# Designing a minibinder against a NifX family protein

The target was a putative Fe-Mo cluster-binding NifX family protein from Acetobacteroides.

Target sequence: MVLGMATSQNSVSAPIDMHFGRCSWFCVYDTGTGEVGFVKNTFTSSNDSAGVQVVEMLEKLGVTVVVAGRFGNRVVDMLKGKGIQLIVVSKEKSVEDIINRTKQSKEL

Starting binder sequence: QKWKLFLLVDKDDPEEALEVIANFLSSNPSMREKFRKVDKDELKEDLKALIREEAEEGEEEENLEAMFRFNKRMLKILDRYGLGGLFRDAYSQ

The predicted pose of the binder on its target:
């Protein structure tokens, strides 16, 4: 699986961002290869469509699971329609915390 | 694979469970309003009881599979408060 994790910084020690469509960065983590990368969110100044544009971007990057604290209604509906899984977290979770939990999982 | 929703909650922290529930429910205005009216002390006690039951059953894993099993039990609690609607599509599998 490929995770797209909302974050405000390009570091695995950074907390997961509460705001999926308005975070500054996404950490893209491939559990199969172990590769970790960061992608800048270029849609932060978009109007009501920022979340939709973010979902489309992450889908093109091969993301199958998204992680954030809060998601808008349209984003949730879109993720469901595209079959992209959703992990909701508290403000205390970091990118690294999520990575560690996936290392013991066989599937989502 | 069917679509899945996961609420990432450490099994020893009912306050975190409330926060994660609130975070997800914030995606739907009517459910957010319902959650605002719920007796949080009562819901927290129900979540504490679930956490105790899991510990007594020897559930020790903190991986995503264990989280999904915990979430299914938590949904039954949320249904009693009228909060289960957004979750049912994700857990009807």
């Amino acid at each position: 699986m490929v995770l797209g994790m909302a974050t405000s910084q390009n570091s695995v020690s950074a907390p997961i961002d509460m705001h999926f469509g308005r975070c500054s960065w996404f950490c893209v983590y491939d559990t199969g290869t172990g590769e970790v990368g960061f992608v800048k969110n270029t849609f932060t100044s978009s109007n009501d469509s920022a979340g939709v544009q973010v979902v489309e971007m992450l889908e093109k990057l091969g993301v199958t699971v998204v992680v954030a604290g809060r998601f808008g209604n349209r984003v949730v509906d879109m993720l469901k329609g595209k079959g992209i899984q959703l992990i909701v977290v508290s403000k205390e979770k970091s990118v690294e915390d999520i990575i560690n939990r996936t290392k013991q999982s066989k599937e989502l | 694979q069917k679509w899945k929703l996961f609420l990432l909650v450490d099994k020893d922290d009912p306050e975190e469970a409330l926060e994660v529930i609130a975070n997800f429910l914030s995606s739907n205005p009517s459910m957010r309003e319902k959650f605002r009216k719920v007796d949080k002390d009562e819901l927290k006690e129900d979540l504490k009881a679930l956490i105790r039951e899991e510990a007594e059953e020897g559930e020790e894993e903190e991986n995503l599979e264990a989280m999904f099993r915990f979430n299914k039990r938590m949904l039954k609690i949320l249904d009693r408060y009228g909060l289960g609607g957004l979750f049912r599509d994700a857990y009807s599998q």

All structures and outcomes here were computed, and none was confirmed by experiment.

## The binder's first strand and its neighbors

Round 1 tried W3M/F6Y/N63S. The binder's Trp3 lay against target Leu79, Lys80, Gly83, Gln85 and Leu86 and hydrogen-bonded to the Ile84 backbone. Its Phe6 touched target Ile87 and Leu108, and its Asn63 met target Gln104.

Predicted binding deteriorated, so the starting design remained the reference. Met3 kept only target Leu79, Lys80 and Leu86, while Tyr6 traded target Leu108 for Gln85. Methionine lacks tryptophan's broad ring and NH donor, a plausible cost, though the changes were not tested separately.

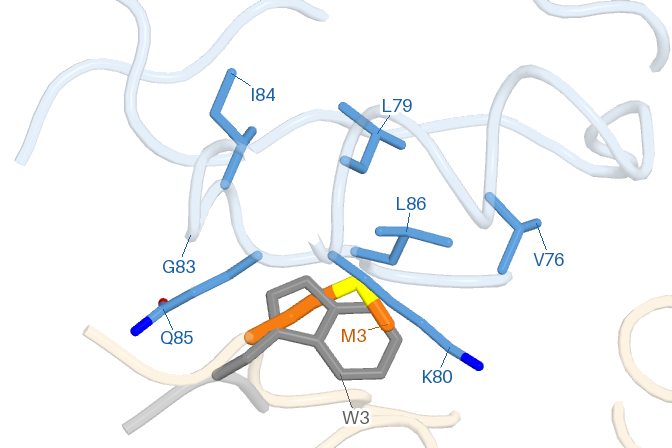
W3M beside target Leu79, Lys80, Ile84 and Leu86, with the old side chain gray, the new one orange and target residues blue. In every panel, a dashed line is a polar contact in that particular model; the text counts only contacts that most of the models share.

Round 2 introduced W3Y/K4E/N28I. Next to Trp3, the binder's Lys4 made backbone hydrogen bonds to target Gln85 and Leu86, while its Asn28 grazed target Asn73. The computed outcome was a steep decline. The binder could no longer be placed reliably, leaving no contacts to show whether the smaller ring, the reversed charge or the new isoleucine was responsible.

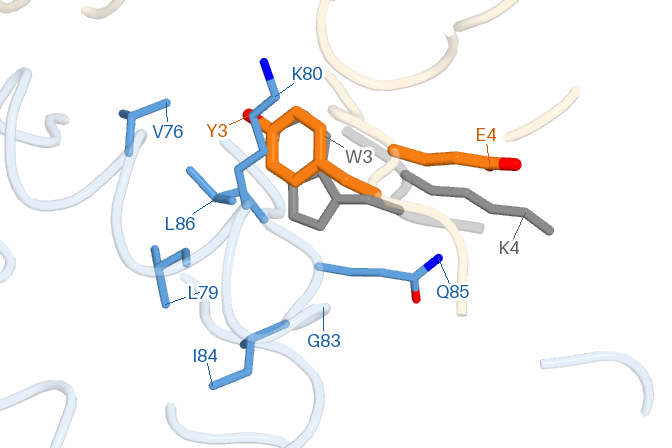
W3Y/K4E near target Leu79, Lys80, Gln85 and Leu86.

Round 3 brought Q1N/F6L/E16R. The binder's Gln1 had no steady partner, and its Phe6 paired backbones with target Leu86 and Val88. On its first helix, Glu16 bonded to target Ser90 and Lys93 but sat near the like-charged Glu92.

The modelled interaction persisted at about the same strength, and the reference stayed. Leu6 reproduced the phenylalanine's contacts, suggesting that a ring was dispensable there. Arg16 swapped the glutamate's bonds for a salt bridge to target Glu92, perhaps an even trade.

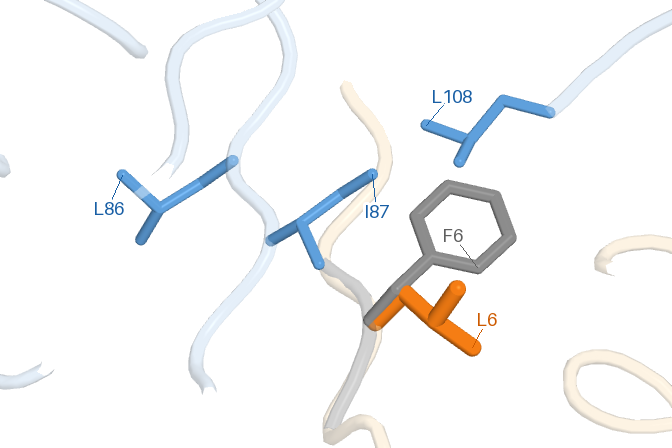
F6L alongside target Leu86, Ile87 and Leu108.

Round 4 placed K4I/F6Y/L7W within the binder's strand, where Lys4 and Phe6 supplied backbone pairing and Leu7 rested on target Val88. Predicted affinity was severely compromised. The pairing survived and Trp7 still reached target Val88, but the binder's Glu19 lost target Ser90 and Lys91. The bulky tryptophan may have nudged the first helix, although the contacts hardly explain so large a drop.

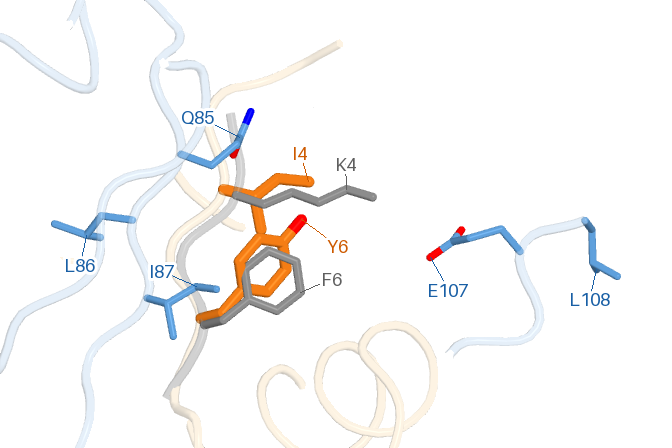
F6Y/K4I with target Gln85, Leu86, Ile87 and Leu108.

## The first helix and the strand beside it

Round 5 tested Q1I/N23R/N63V. The binder's Gln1 was unengaged and its Asn63 touched target Gln104. Its Asn23 nestled against target Gly69 and Arg70, hydrogen-bonding to Arg70 and the Val89 backbone. Predicted binding suffered badly, and no dependable complex emerged. A long, positive side chain beside the target's Arg70 could have caused both crowding and repulsion.

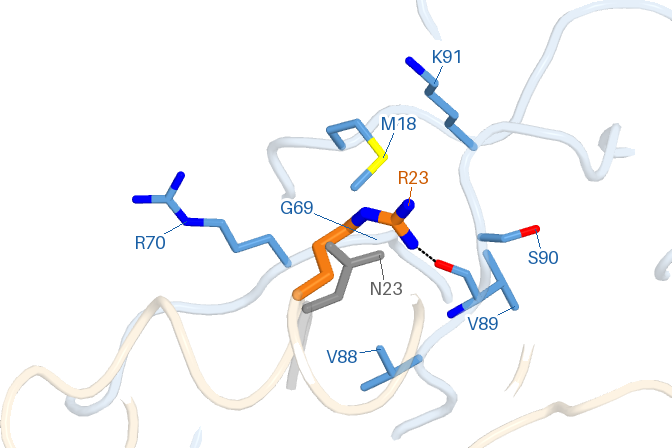
N23R among target Gly69, Arg70 and Val89.

Round 6 made the changes V20N/N28Y/E65D. The binder's Val20 covered target Val88, Val89 and Ser90, its Asn28 brushed target Asn73, and its Glu65 hydrogen-bonded to target Ser105 and the Lys106 backbone.

The variant was predicted to be impaired. Tyr28 settled onto target Asn73, but Asn20 scarcely reached target Ser90 and Asp65 had no lasting contact. Asparagine probably suited the valine-lined surface poorly, and aspartate may have been too short for the glutamate's bonds.

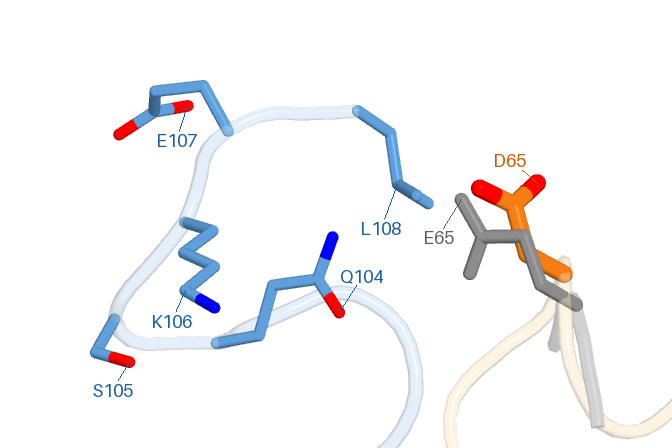
E65D near target Ser105 and Lys106.

Round 7 combined V20A/F24H/E65L, revisiting the binder's Val20 and Glu65 and adding Phe24, which shared target Val88 with Val20. Modelled binding deteriorated sharply, with no trustworthy arrangement of the two chains. Shrinking one hydrophobic residue and making another more polar may have undermined the helix face, and leucine could not offer glutamate's side-chain hydrogen bonds.

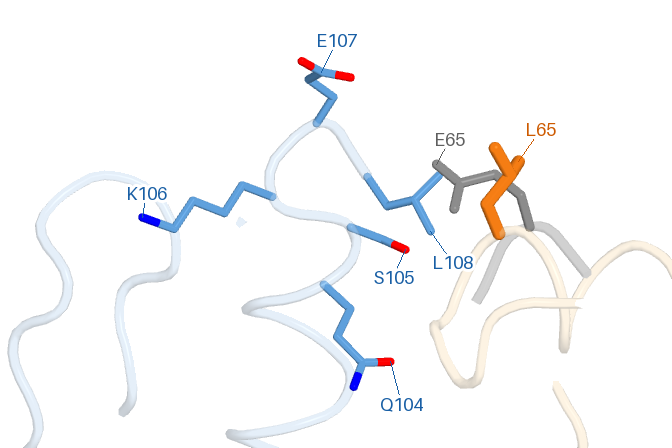
E65L beside target Gln104, Ser105 and Lys106.

Round 8 tried L5F/L7I/V20Y. The binder's Leu5 leaned on target Leu86, while its Leu7 and Val20 converged on target Val88. The result was a large predicted decline, and the binder's position became uncertain. The new side chains all had ample nonpolar surface, so shape was the likelier problem, with two rings and a differently branched residue to accommodate.

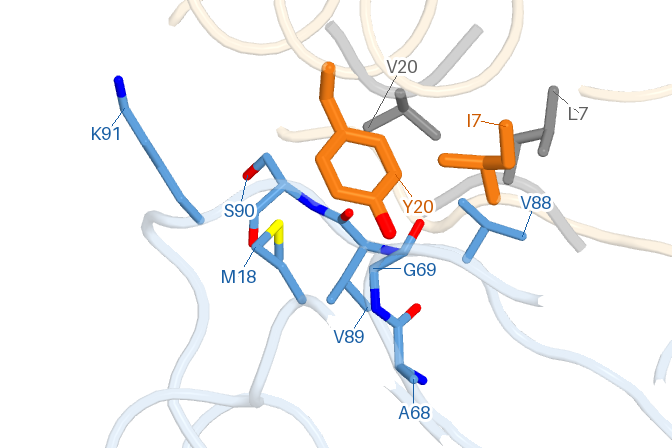
V20Y/L7I laid onto the reference's pose, near target Val88, Val89 and Ser90.

Round 9 introduced L5V/F6Y/S27A. The binder's Leu5 touched target Leu86, its Phe6 touched target Ile87 and Leu108, and its Ser27 made a backbone hydrogen bond to target Asn73.

The predicted interaction strengthened, and this design became the reference. Val5 and Tyr6 kept their predecessors' partners, while Ala27 only skimmed target Phe71, Asn73 and Val76, so the contacts do not explain the gain. Valine favors strands and alanine favors helices, which may have steadied the binder's fold.

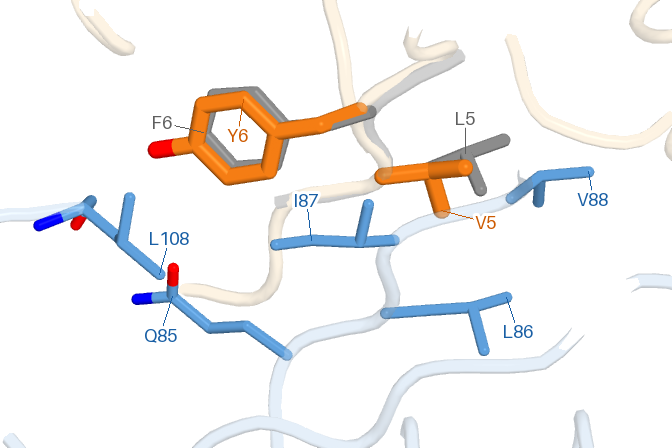
F6Y/L5V against target Leu86, Ile87 and Leu108.

## The loops flanking the paired strands

Round 10 added K4R/E62D/D89G. In the new reference, the binder's Lys4 paired with the backbone of target Leu86, while its Glu62 and Asp89 made only glancing contact with target Arg101 and Lys80, respectively.

Expected affinity improved, and all three changes were carried forward into the reference. Asp62 formed a salt bridge with target Arg101, and Arg4 and Gly89 made backbone hydrogen bonds to target Gln85 and Lys80. The binder's Phe24 and Ala27 also engaged target Val76, Gly72 and Asn73. A shorter acid and a flexible glycine may have let the loops sit closer, though no single change can claim the gain.

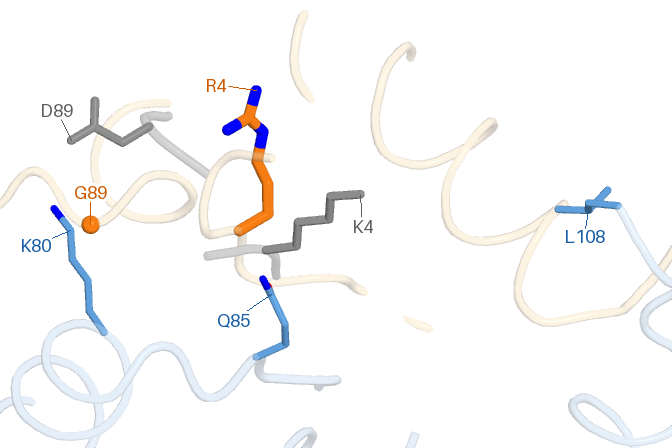
K4R/D89G with target Lys80, Gln85 and Leu108.

Round 11 tested W3Y/Y6N/L8T. The binder's Trp3 now also reached target Val76, its Tyr6 paired with the target strand, and its Leu8 side chain met target Val89, Lys93 and Arg101.

Computed binding suffered greatly. Asn6 kept the pairing, but Tyr3 held only target Leu79, Lys80 and Leu86. Thr8 added a hydrogen bond to the target's Val88 backbone while losing Lys93 and Arg101. The extra bond apparently could not repay the lost packing.

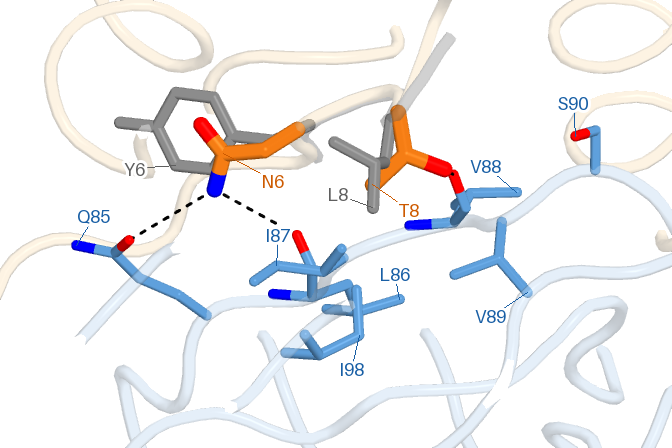
L8T/Y6N along target Leu86, Ile87, Val88 and Val89.

Round 12 brought W3M/D10E/N28L. The binder's Trp3 occupied its patch around target Leu79, its Asp10 formed salt bridges with target Lys93 and Arg101, and its Asn28 grazed target Asn73.

The variant's predicted binding was heavily impaired. Glu10 kept both bridges and Leu28 lay against target Asn73 and Val76, but Met3 covered less of the patch and lacked the bond to target Ile84. As in round 1, the missing tryptophan was a likely contributor.

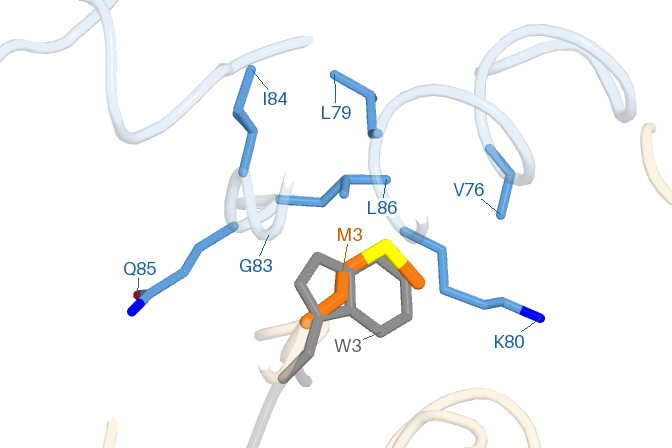
W3M among target Val76, Leu79, Ile84 and Leu86.

Round 13 tried M31L/D62E/L64F. The binder's Met31 had no stable target contact, its Asp62 bridged to target Arg101, and its Leu64, on the fourth helix, touched target Arg101 and Thr102.

Predicted binding deteriorated. Yet Glu62 kept the bridge, Leu31 stayed unengaged, and Phe64 additionally reached target Met1, Ile87 and Ile98. The contacts leave this loss unexplained, a reminder that touching more of the target need not help.

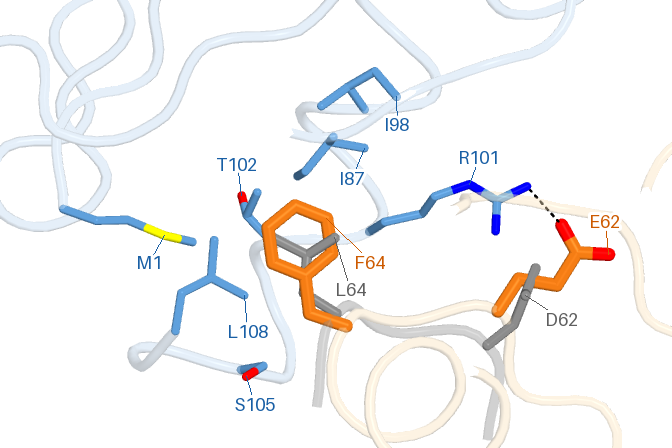
L64F/D62E near target Ile87, Ile98, Arg101 and Thr102.

Round 14 combined W3M/D10E/N63S, altering the binder's tryptophan on the target's Leu79 patch, its aspartate between target Lys93 and Arg101, and its asparagine on target Gln104. The computed outcome was a steep decline. Ser63 kept its partner, but Met3 again had a smaller footprint, and Glu10 lost the bridge to target Arg101. Loosening both ends of the strand may have compounded the cost.

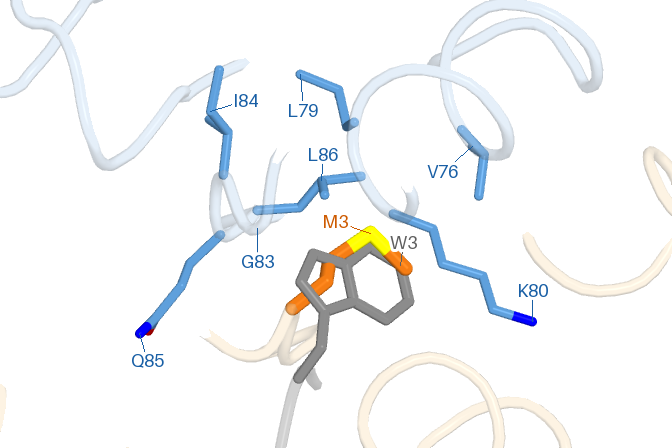
W3M next to target Leu79, Lys80, Gly83 and Gln85.

## Along the target's strand and its charged rim

Round 15 introduced E16A/E65M/A90L. The binder's Glu16 hydrogen-bonded to target Ser90 and bridged to Lys93. Its Glu65 now only brushed target Ser105, and its Ala90 had no regular partner.

The modelled interaction weakened. Ala16 lost touch with the target, and Met65 and Leu90 made only marginal contacts. Together with round 3, this suggests that position 16 benefits from a side chain able to reach a charged partner.

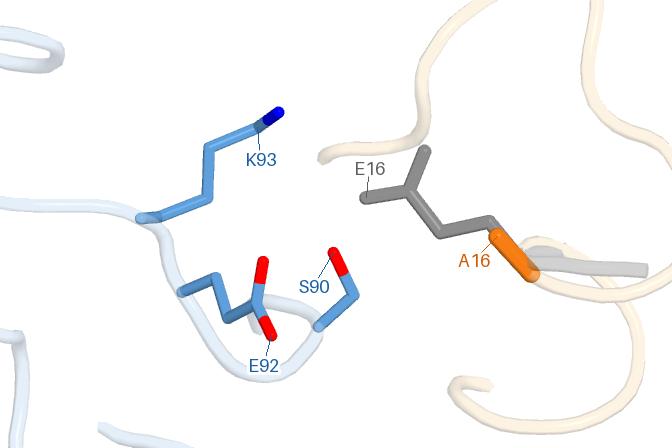
E16A facing target Ser90, Glu92 and Lys93.

Round 16 tested W3F/Y6K/N63Q. The binder's Trp3 bonded to the target's Ile84 backbone, its Tyr6 paired with target Leu86 and Val88, and its Asn63 touched target Gln104.

Predicted affinity was badly compromised. Lys6 preserved the pairing and Gln63 made only light contacts. Phe3 retreated to target Leu79, Lys80 and Leu86, as methionine and tyrosine had, so an aromatic ring alone seemed no substitute for tryptophan's indole.

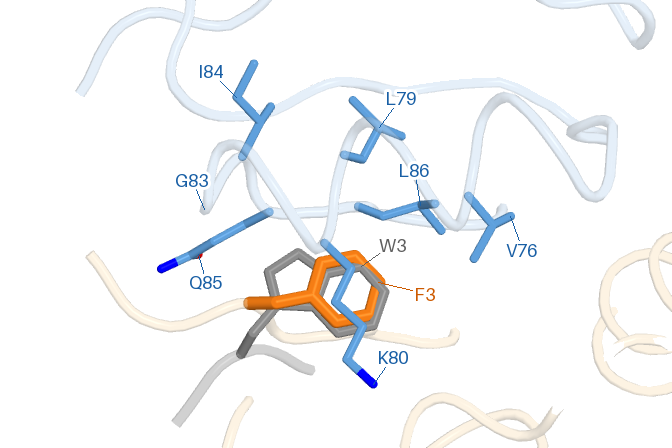
W3F beside target Leu79, Lys80, Ile84 and Leu86.

Round 17 made the changes Y6G/A27S/Y91F. The binder's Tyr6 sat in the paired strand, its Ala27 met target Gly72 and Asn73, and its Tyr91 rested on target Asp77.

Computed binding suffered. Gly6 retained the backbone bonds, Ser27 lost the bond to target Asn73, and Phe91 shifted to target Val76. Glycine in a strand and serine in a helix may have made both elements less stable.

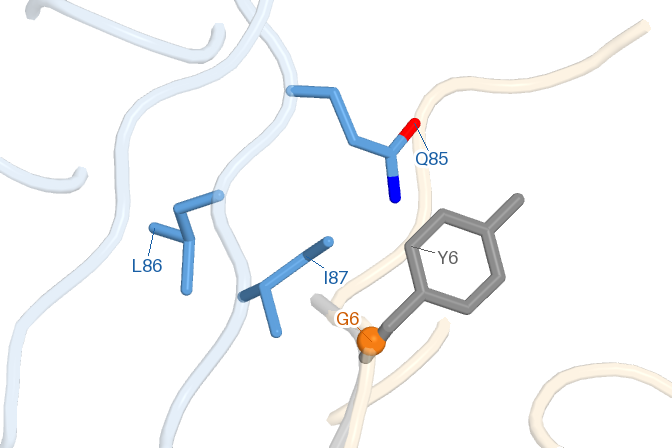
Y6G opposite target Gln85, Leu86 and Ile87.

Round 18 tried V5W/D10E/N28S. The binder's Val5 touched target Leu86, its Asp10 bridged target Lys93 and Arg101, and its Asn28 skimmed target Asn73.

The variant was predicted to bind less well. All three replacements kept those partners, but the binder's Phe24 and Ala27 lost target Val76 and Gly72, and its Leu64 lost a backbone bond to target Arg101. Making room for tryptophan may have displaced the surrounding helices.

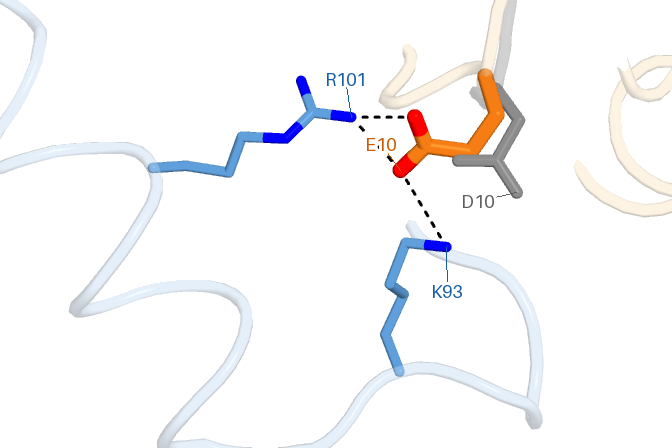
D10E with target Lys93 and Arg101.

Round 19 brought L8R/E65T/G89N. The binder's Leu8 lay against target Val89, Lys93 and Arg101, its Glu65 grazed target Ser105, and its Gly89 backbone bonded to target Lys80. Predicted binding deteriorated drastically, leaving no reliable complex to inspect. Repulsion is a reasonable guess, since the new arginine would have sat beside two positive target side chains.

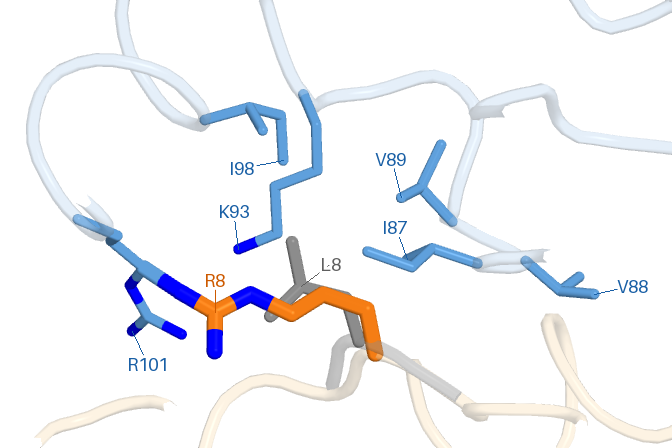
L8R among target Val89, Lys93 and Arg101.

## What this target wants from a binder

The best design was the reference set in round 10. It carried K4R/L5V/F6Y/S27A/E62D/D89G and was predicted to bind far better than the start, with a confidently modelled interface.

Final binder sequence: QKWRVYLLVDKDDPEEALEVIANFLSANPSMREKFRKVDKDELKEDLKALIREEAEEGEEEDNLEAMFRFNKRMLKILDRYGLGGLFRGAYSQ

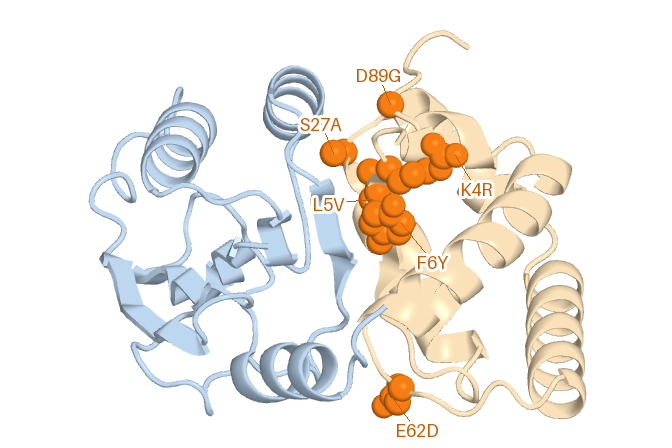
The final complex, with the target pale blue, the binder pale orange and side chains that differ from the start as orange spheres.

The predictions favor a binder strand whose positions 6 and 8 pair backbones with target Leu86 and Val88, with tryptophan at position 3 covering the target's Leu79 patch and bonding to its Ile84 backbone. Along that strand they favor modest hydrophobic side chains: Val5, Leu7 and Leu8. Position 6 appeared more permissive, accepting phenylalanine, leucine or tyrosine. On the binder's first helix, they favor nonpolar Val20 and Phe24 over target Val88, neutral Asn23 beside target Arg70, and a small Ala27.

Around the rim, the favored binder offers Asp10, Glu16 and Asp62 to target Lys93 and Arg101, rests Leu64 on target Arg101 and Thr102, and presents the Gly89 backbone to target Lys80.

Because changes always came in threes, each preference is an inference. Taken together, the predictions argue against replacing the binder's Trp3, putting large rings at positions 5, 7, 20 or 64, placing glycine in the strand, making the helix's hydrophobic face polar, or bringing arginine to positions 8 or 23, where the target is already positive.